# Nanobody mutations against 2-amino-4-hydroxy-6-hydroxymethyldihydropteridine pyrophosphokinase

The target was 2-amino-4-hydroxy-6-hydroxymethyldihydropteridine pyrophosphokinase from Verrucomicrobiota.

Target sequence: MGLEHKMVYVALGSNLGESELTLRMAAARISDWSLEKVIGSSLWETEPLNCPPGSPSFINAVMGLNPKQGMSPESLLVDLLELEMQIGRERSGLANEPRKIDLDLISFGMETRNAESLILPHPRVFERQFVLSPLKEIAPDFILPGQNKSVTELLKDLPLDRVLKLDKLLLP

Starting nanobody (VHH), numbered sequentially: QVQLVESGGGLVQPRGSLRLSCAASGFTGIIRTMSWYRQAPGKEREMVSTIILVGGPINYSDSVKGRFTISRDNAKNTVYLHMNSLKPEDTAVYYCNARDMGLNPWGQGTQVTVSS

Folding the sequences together gives this model.
Amino acid sequence: MGLEHKMVYVALGSNLGESELTLRMAAARISDWSLEKVIGSSLWETEPLNCPPGSPSFINAVMGLNPKQGMSPESLLVDLLELEMQIGRERSGLANEPRKIDLDLISFGMETRNAESLILPHPRVFERQFVLSPLKEIAPDFILPGQNKSVTELLKDLPLDRVLKLDKLLLP
Amino acid sequence: QVQLVESGGGLVQPRGSLRLSCAASGFTGIIRTMSWYRQAPGKEREMVSTIILVGGPINYSDSVKGRFTISRDNAKNTVYLHMNSLKPEDTAVYYCNARDMGLNPWGQGTQVTVSS
């Protein structure tokens, strides 16, 4: 069993302003929640889904961390979403105006949830190159709970999307 | 696919109350937050309230604190905005928004008009 069975994987995305800086700020803060050194993907540029023509591209990344004792998928998701709101406020100076940083939980070790408030692993991650491409960089052989294909194999079966690996790392 | 449908808008007198509903369909358990936004004529869309669905804190804009309450019905996958002590300044189209990994679906909006 590889390290992936104990790792927590988080997706990061931003399409407003200084996206690289925003993602790196979030990753630095999330790193403090890990028992051990975190793993980060490259930054990836992705065309926005279901957006008007001329919408800015997303910058996406994935990171892996080791959960501390007592951490749960629910508690981590709350922490991620609170951080998302905090980063928006710090960068804009405007209270109550959200910034376009998206933080979300991909998976939490081998744990599953099937509640109305949370399904885990995220049920659409298996269809999304903007998550699977950076996830492949750090966990290519991982088989997510409920799947019979690795991240690498899942990517091969997806329709062509406009994702581009950038020559920049989430964690420099 | 996730669809959001707002309802409950209408014409109301000042100091009156109204309850908006946002029903999510297409998928349960992938939406992380649900929010209400509003847009008055000639103004930019602004956040009103946000709820984290797994039980996190609720956030309100300063202009509505103490008057509006967001709540959730897990059984119906529905989020409500309870609006009390309404003012003419609350007149706007109210939009429901959900957040999913990289996607940001919106409803079509429901009109709230507070008469003078």
């Amino acid at each position: 069993m590889g390290l992936e069975h104990k790792m927590v994987y988080v997706a990061l995305g931003s399409n407003l302003g200084e996206s690289e800086l925003t993602l790196r700020m979030a990753a630095a803060r999330i790193s403090d929640w890990s028992l051990e050194k975190v793993i980060g993907s490259s930054l990836w540029e992705t065309e926005p889904l279901n957006c008007p023509p001329g919408s800015p591209s997303f910058i996406n990344a994935v990171m892996g961390l080791n959960p501390k004792q007592g951490m749960s998928p629910e508690s981590l998701l709350v922490d991620l979403l609170e951080l998302e709101m905090q980063i928006g406020r710090e960068r804009s100076g405007l209270a109550n105006e959200p910034r376009k940083i998206d933080l979300d939980l991909i998976s939490f070790g081998m744990e599953t949830r099937n509640a109305e408030s949370l399904i885990l692993p995220h049920p659409r991650v298996f269809e999304r190159q903007f998550v699977l491409s950076p996830l492949k960089e750090i966990a290519p052989d991982f088989i997510l709970p409920g799947q019979n294909k690795s991240v690498t194999e899942l990517l091969k079966d997806l329709p062509l999307d406009r994702v581009l690996k950038l020559d920049k790392l989430l964690l420099p | 696919q996730v669809q959001l449908v707002e309802s409950g808008g209408g014409l109301v007198q000042p100091r009156g109350s109204l309850r908006l509903s946002c029903a999510a369909s297409g998928f349960t358990g992938i939406i992380r937050t649900m929010s209400w936004y509003r847009q008055a004529p000639g103004k930019e869309r602004e956040m009103v309230s946000t709820i984290i669905l797994v039980g996190g804190p609720i956030n309100y804009s300063d202009s509505v604190k103490g008057r509006f309450t967001i709540s959730r019905d897990n059984a119906k996958n529905t989020v409500y905005l309870h609006m009390n002590s309404l003012k003419p300044e609350d007149t706007a189209v109210y939009y429901c928004n959900a957040r999913d990994m990289g996607l940001n679906p919106w409803g079509q909006g429901t009109q709230v008009t507070v008469s003078s």

All structures and binding outcomes were computed, and none was measured experimentally.

## 1. F27Y, R32Y, V54T and D100T

The binder mutations F27Y, R32Y, V54T and D100T were together strongly disfavored by the calculation. In the parent sequence, binder R32 lay against target L77 and L81 and formed a salt bridge with D104. Binder V54 touched target L77 and S117, D100 engaged target H122 and R128, and F27 had no stable contact. The candidate could not be docked reliably, so no single mutation could be blamed, and none was kept.

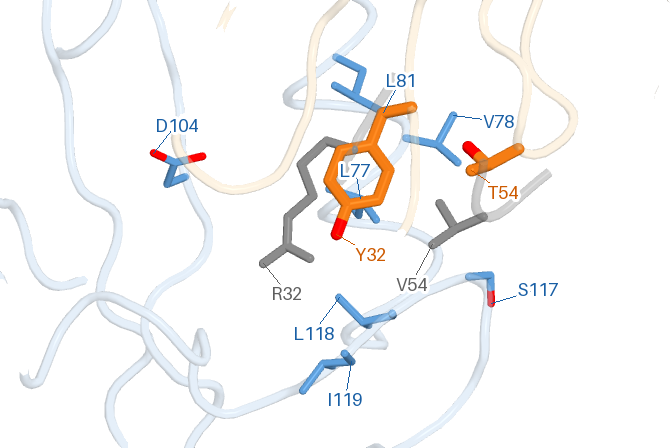
Binder R32Y and V54T near target L77, L81, D104 and S117, with old side chains gray, new ones orange and target residues blue. Dashes in these pictures mark polar contacts in a single prediction; some don't hold up in repeat predictions, and the text doesn't count them.

## 2. G55L

G55L, in CDR2, was predicted to weaken binding. The glycine had made no consistent contact, and the leucine only grazed target S117. The binder shifted, gaining backbone hydrogen bonds to target R124 while its I30, R32 and I52 left target P123, L77 and M85, respectively. In this background, the leucine apparently offered too little to offset the lost packing. The parent sequence was retained.

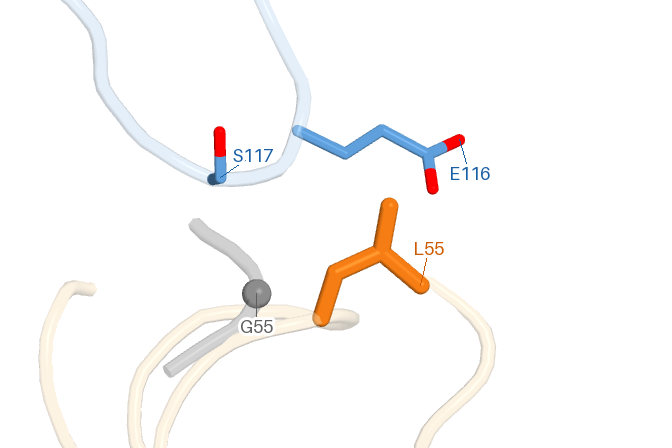
Binder G55L near target E116 and S117, with the old binder superposed on the new pose.

## 3. V54F

The calculation disfavored V54F, also in CDR2. Valine had rested on target L77 and S117, whereas phenylalanine kept only S117. The pose moved, and binder R99 lost its salt bridge to target E84 and its hydrogen bond to the target L103 backbone. The ring may have been too bulky for the space beside the L77 helix, and it was discarded.

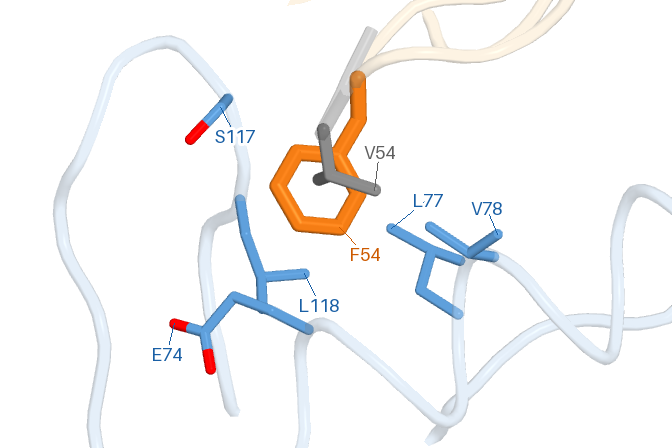
Binder V54F with target E74, L77, V78, S117 and L118.

## 4. T28D, G29S and D100N

Combining T28D and G29S in CDR1 with D100N in CDR3 was predicted to be severely damaging. Binder T28 had touched target E116, and G29 had made backbone hydrogen bonds with target E116 and I119. D100N removed the charge that paired with target R128, while T28D may have placed an acid beside target E116. Without a dependable model of the complex, these explanations remained tentative. The parent sequence stood.

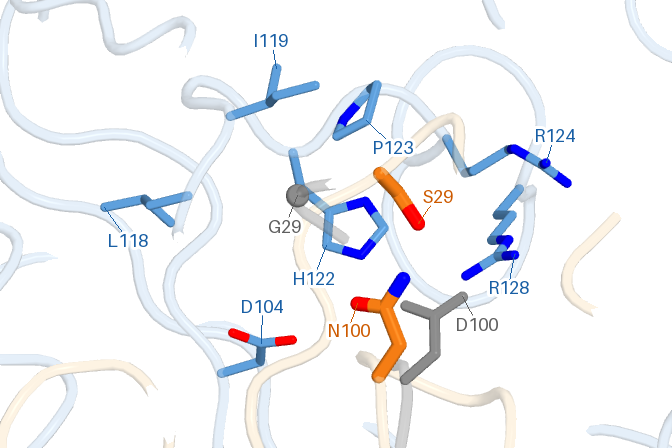
Binder G29S and D100N near target I119, H122 and R128, with the variant superposed on the earlier pose.

## 5. N104R

N104R, in CDR3, was predicted to strengthen binding. The asparagine had no lasting contact, but the arginine formed salt bridges with target E84 and D102 and lay against target K100. Reaching this acidic patch with a longer side chain probably outweighed any repulsion from the lysine. The candidate became the parent sequence.

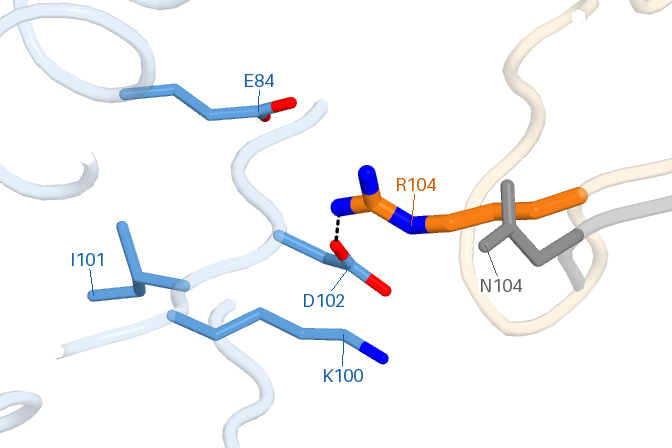
Binder N104R with target E84, K100, I101 and D102.

## 6. F27W, L53R and G56A

The candidate carrying F27W, L53R and G56A was strongly disfavored by the calculation. Binder F27 had packed against target R124 and G56 had brushed target V78, and neither replacement held its contact. R53 turned a marginal contact with target S117 into closer packing and a hydrogen bond to its backbone. However, the pose changed, separating binder I30 from target P123 and ending the packing of binder R32 on target L77 and D104. These losses plausibly outweighed the new bond, and all three mutations were dropped.

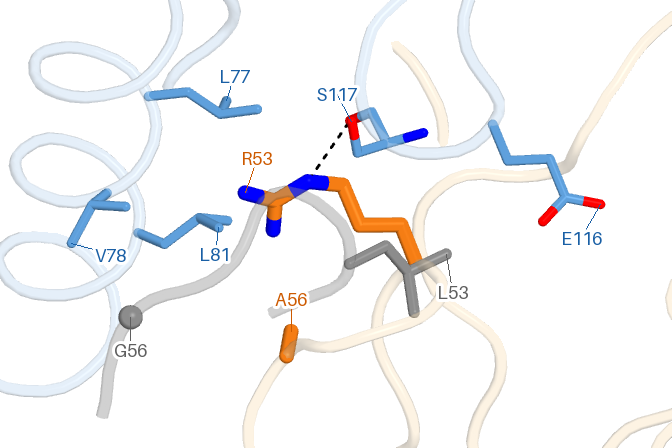
Binder L53R and G56A near target V78, E116 and S117.

## 7. R99V

Binding was predicted to weaken with R99V in CDR3. In the parent sequence, this arginine formed salt bridges with target E84 and D104 and a hydrogen bond to the target L103 backbone. Valine could make none of these and merely touched target D102, and the binder shifted. This acidic surface therefore appeared to need a long, positively charged side chain, and the arginine stayed.

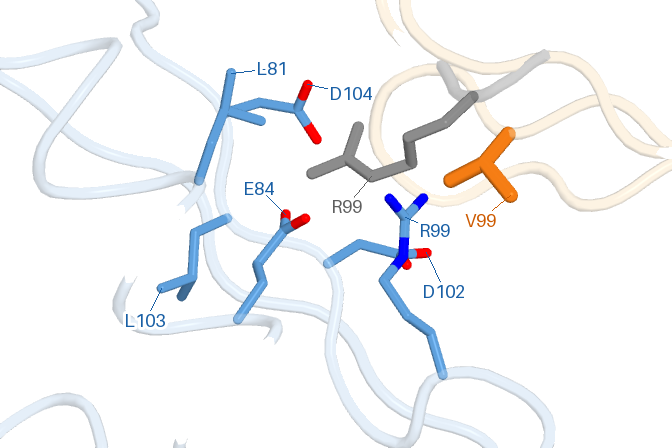
Binder R99V with target L81, E84, D102, L103 and D104.

## 8. M34I

M34I, in CDR1, was predicted to be advantageous. Neither residue made steady contact with the target. Elsewhere, binder D100 moved away from the like-charged target D104, but binder R99 lost its salt bridge to that residue and M101 left target A11. The contacts did not clearly explain the gain, which may have arisen from packing within the nanobody. I34 was carried forward.

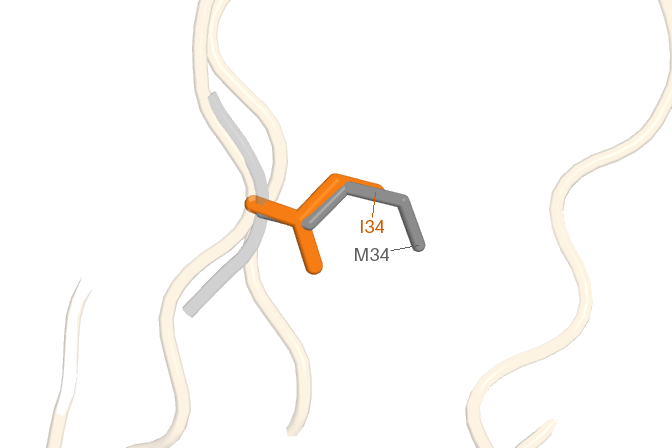
Binder M34I, with no target residue close enough to be drawn.

## 9. G29R

G29R, in CDR1, was disfavored by the calculation. The arginine hydrogen-bonded to target N114 and lay against E116 and I119, but the glycine's backbone hydrogen bonds to those last two residues disappeared. Binder T28 and V54 also lost target E116 and L118, respectively. In this background, side-chain contacts seemed a poor substitute for backbone pairing, and the parent sequence was unchanged.

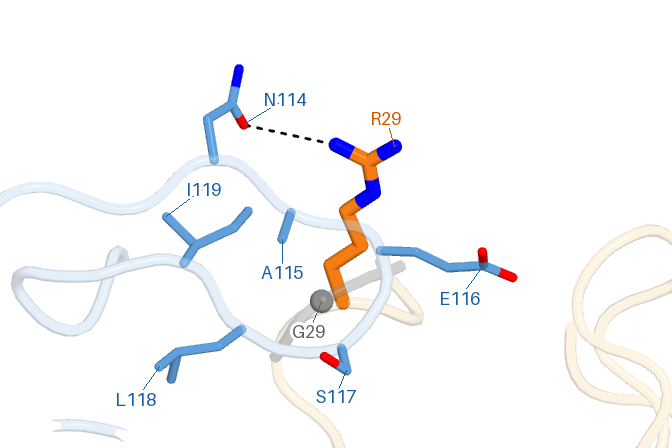
Binder G29R beside target residues N114 to I119.

## 10. I30L, T33L, G56W and M101S

Together, I30L, T33L, G56W and M101S were predicted to weaken binding greatly. Binder L30 kept target P123 but lost H122, L33 touched target L81 as threonine had, and W56 found no stable partner. Binder M101 had packed against target D104, H122 and V125, whereas serine hydrogen-bonded to D104, H122 and R128 and no longer reached V125. Trading nonpolar bulk for polar contacts may have been costly, although no mutation was isolated. The set was rejected.

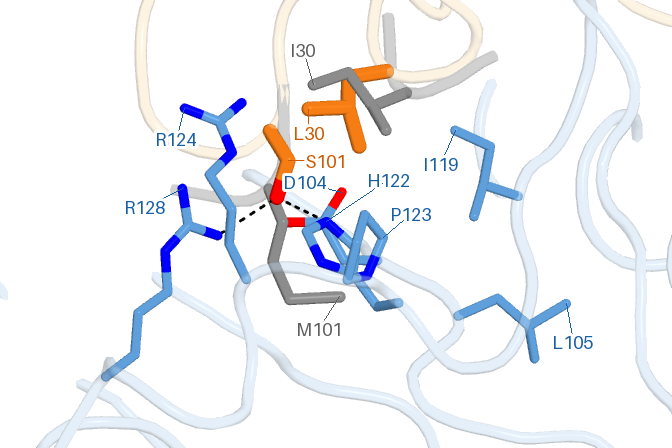
Binder M101S and I30L near target D104, H122, P123 and R128.

## 11. R32A, P57Y, D100W and R104H

The calculation strongly disfavored R32A, P57Y, D100W and R104H in combination, and gave no trustworthy pose. The mutations removed the binder arginines that paired with target D104, E84 and D102, the proline resting on target E82, and the aspartate bonded to target H122. Which change mattered most could not be determined, and the parent sequence was kept.

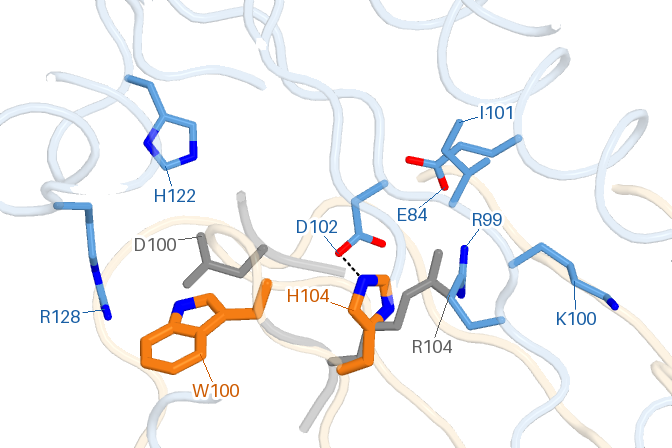
Binder R104H and D100W near target E84, D102, H122 and R128.

## 12. I30L, R32Q and M101F

I30L, R32Q and M101F were jointly favored by the calculation. Binder F101 kept the methionine's contacts with target D104, H122 and V125 and extended to R124 and V131. Binder L30 added target I119 to H122 and P123. Q32 only skimmed target L77, L81 and D104 and gave up the arginine's salt bridge, but binder R99 regained its own bridge to D104.

Broader nonpolar packing around target H122 was a plausible source of the gain, though the mutations shared the credit. The salt bridge from position 32 was evidently dispensable here. All three entered the parent sequence.

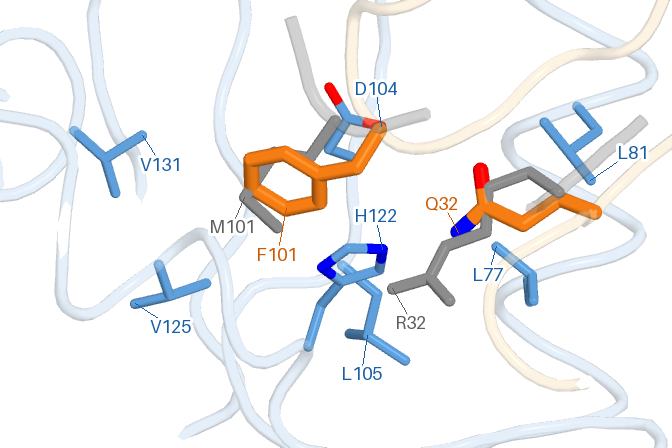
Binder M101F and R32Q near target L77, L81, D104, H122, V125 and V131.

## 13. I52L, P57L, F101K and R104K

The combination of I52L, P57L, F101K and R104K was predicted to be highly damaging. Binder I52 had covered target V78, L81 and M85, P57 had touched target E82, and R104 had paired with target E84 and D102. F101K exchanged the ring against target V125 and V131 for a charged group, probably a poor match for those valines. No reliable pose emerged to test this idea, and the candidate was set aside.

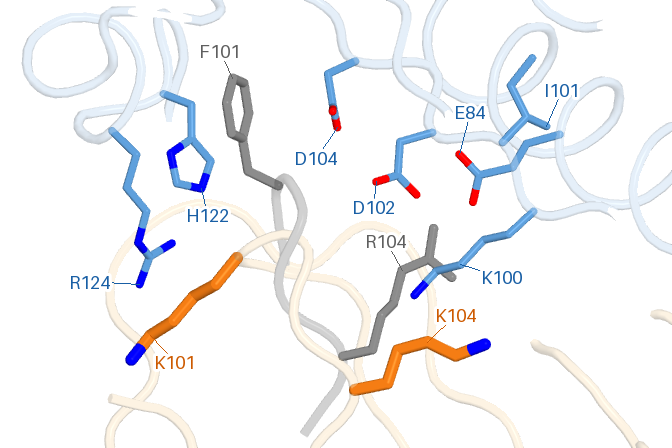
Binder F101K and R104K near target E84, D102, H122 and R124, with the variant superposed on the earlier pose.

## 14. G29R, T33A, G55L and I58K

Introducing G29R, T33A, G55L and I58K was predicted to strengthen binding. Binder R29 replaced the glycine's backbone hydrogen bonds to target E116 and I119 with one to S117. L55 packed against target E74 and V78, where glycine had only grazed V78. A33 gave up the threonine's contact with target L81, and position 58 remained without a steady contact.

G29R and G55L had each been disfavored alone in earlier parent sequences, so their effects appeared to depend on context. Here the arginine kept a backbone pairing and the leucine reached the target helix, which may have explained the difference. All four mutations were adopted.

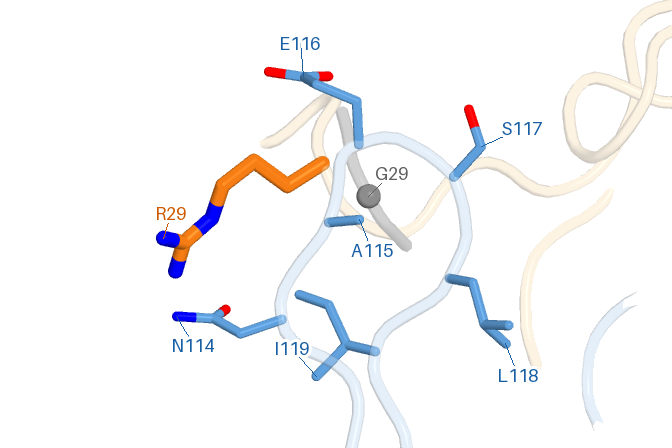
Binder G29R alongside target N114 to I119, including S117.

## 15. V54Q

V54Q was predicted to weaken binding substantially. Valine had sat against target E74, L77 and L118, whereas glutamine lay on the loop residues E116 and S117. Binder Q32, T50 and I52 also lost target L77, M85 and E82, respectively. Taken with V54F, this suggested that the site suited a compact aliphatic side chain. Valine was retained.

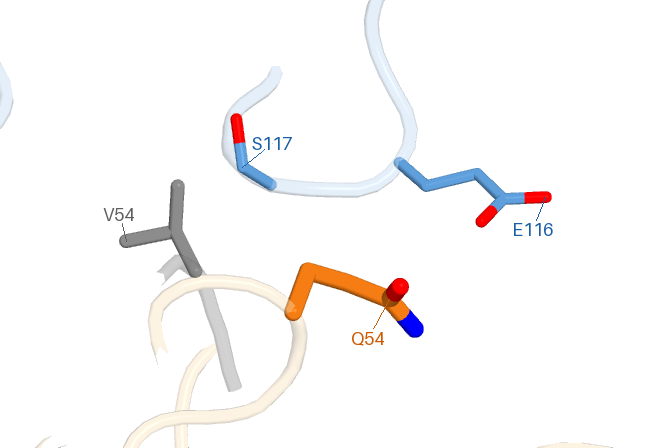
Binder V54Q near target E116 and S117, with the old binder superposed on the new pose.

## 16. R104Y

R104Y was predicted to be tolerated, with essentially no change in binding. Tyrosine gave up the salt bridges to target E84 and D102, but packed against D102 and hydrogen-bonded to it. It also removed a close approach of like charges with target R99. These effects may have balanced, suggesting that reaching the acidic patch mattered more than carrying a charge. The parent sequence kept its arginine.

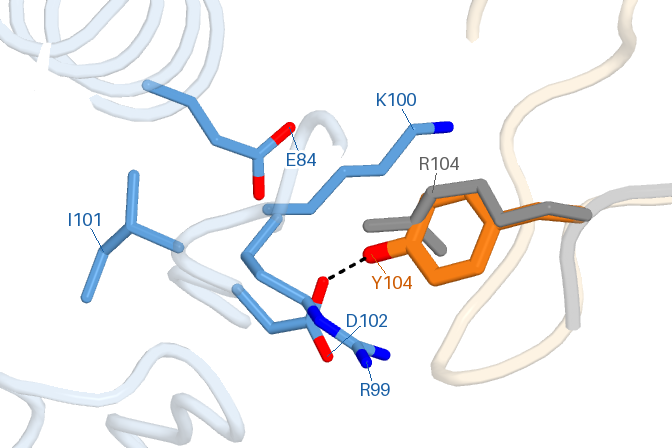
Binder R104Y with target E84, R99, K100, I101 and D102.

## Final design and preferences of the target

The best design was candidate 14, which carried G29R, I30L, R32Q, T33A, M34I, G55L, I58K, M101F and N104R. It was strongly favored over the starting nanobody by the calculation, and its interface was modelled with confidence.

Final sequence: QVQLVESGGGLVQPRGSLRLSCAASGFTRLIQAISWYRQAPGKEREMVSTIILVLGPKNYSDSVKGRFTISRDNAKNTVYLHMNSLKPEDTAVYYCNARDFGLRPWGQGTQVTVSS

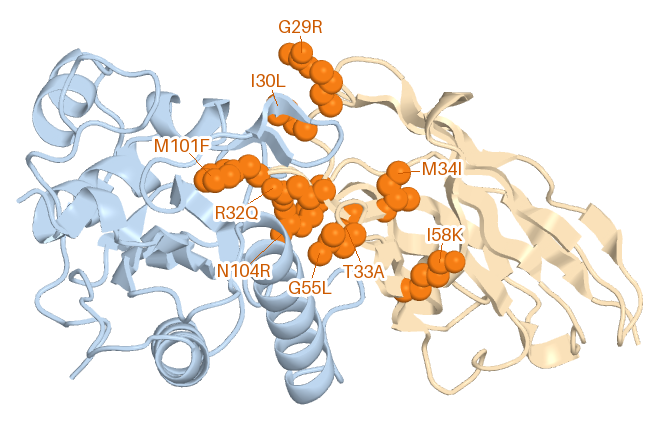
The final complex, with the target pale blue, the binder pale orange and side chains that differ from the start as orange spheres.

The predictions favored nonpolar CDR2 residues along the target helix from E74 to M85: binder I52, L55, P57 and, most clearly, a compact V54. At the target's acidic patch of E84, D102 and D104, they favored arginine at binder position 99 and a long side chain, arginine or tyrosine, at 104.

Around target H122, the favored design placed binder L30 against target I119 and P123, and F101 against target V125 and V131, although neither was tested alone. Binder D100 bonded to target H122 and R124, and every candidate replacing it was strongly disfavored, always alongside other mutations. Binder position 29 paired through its backbone with the target segment from E116 to I119.

The predictions argued against a bulky or polar residue at binder position 54, against replacing binder R99 with a short nonpolar residue and, less certainly, against a small polar or charged residue at 101. They also tended to disfavor new polar contacts that came at the expense of established packing or backbone pairing.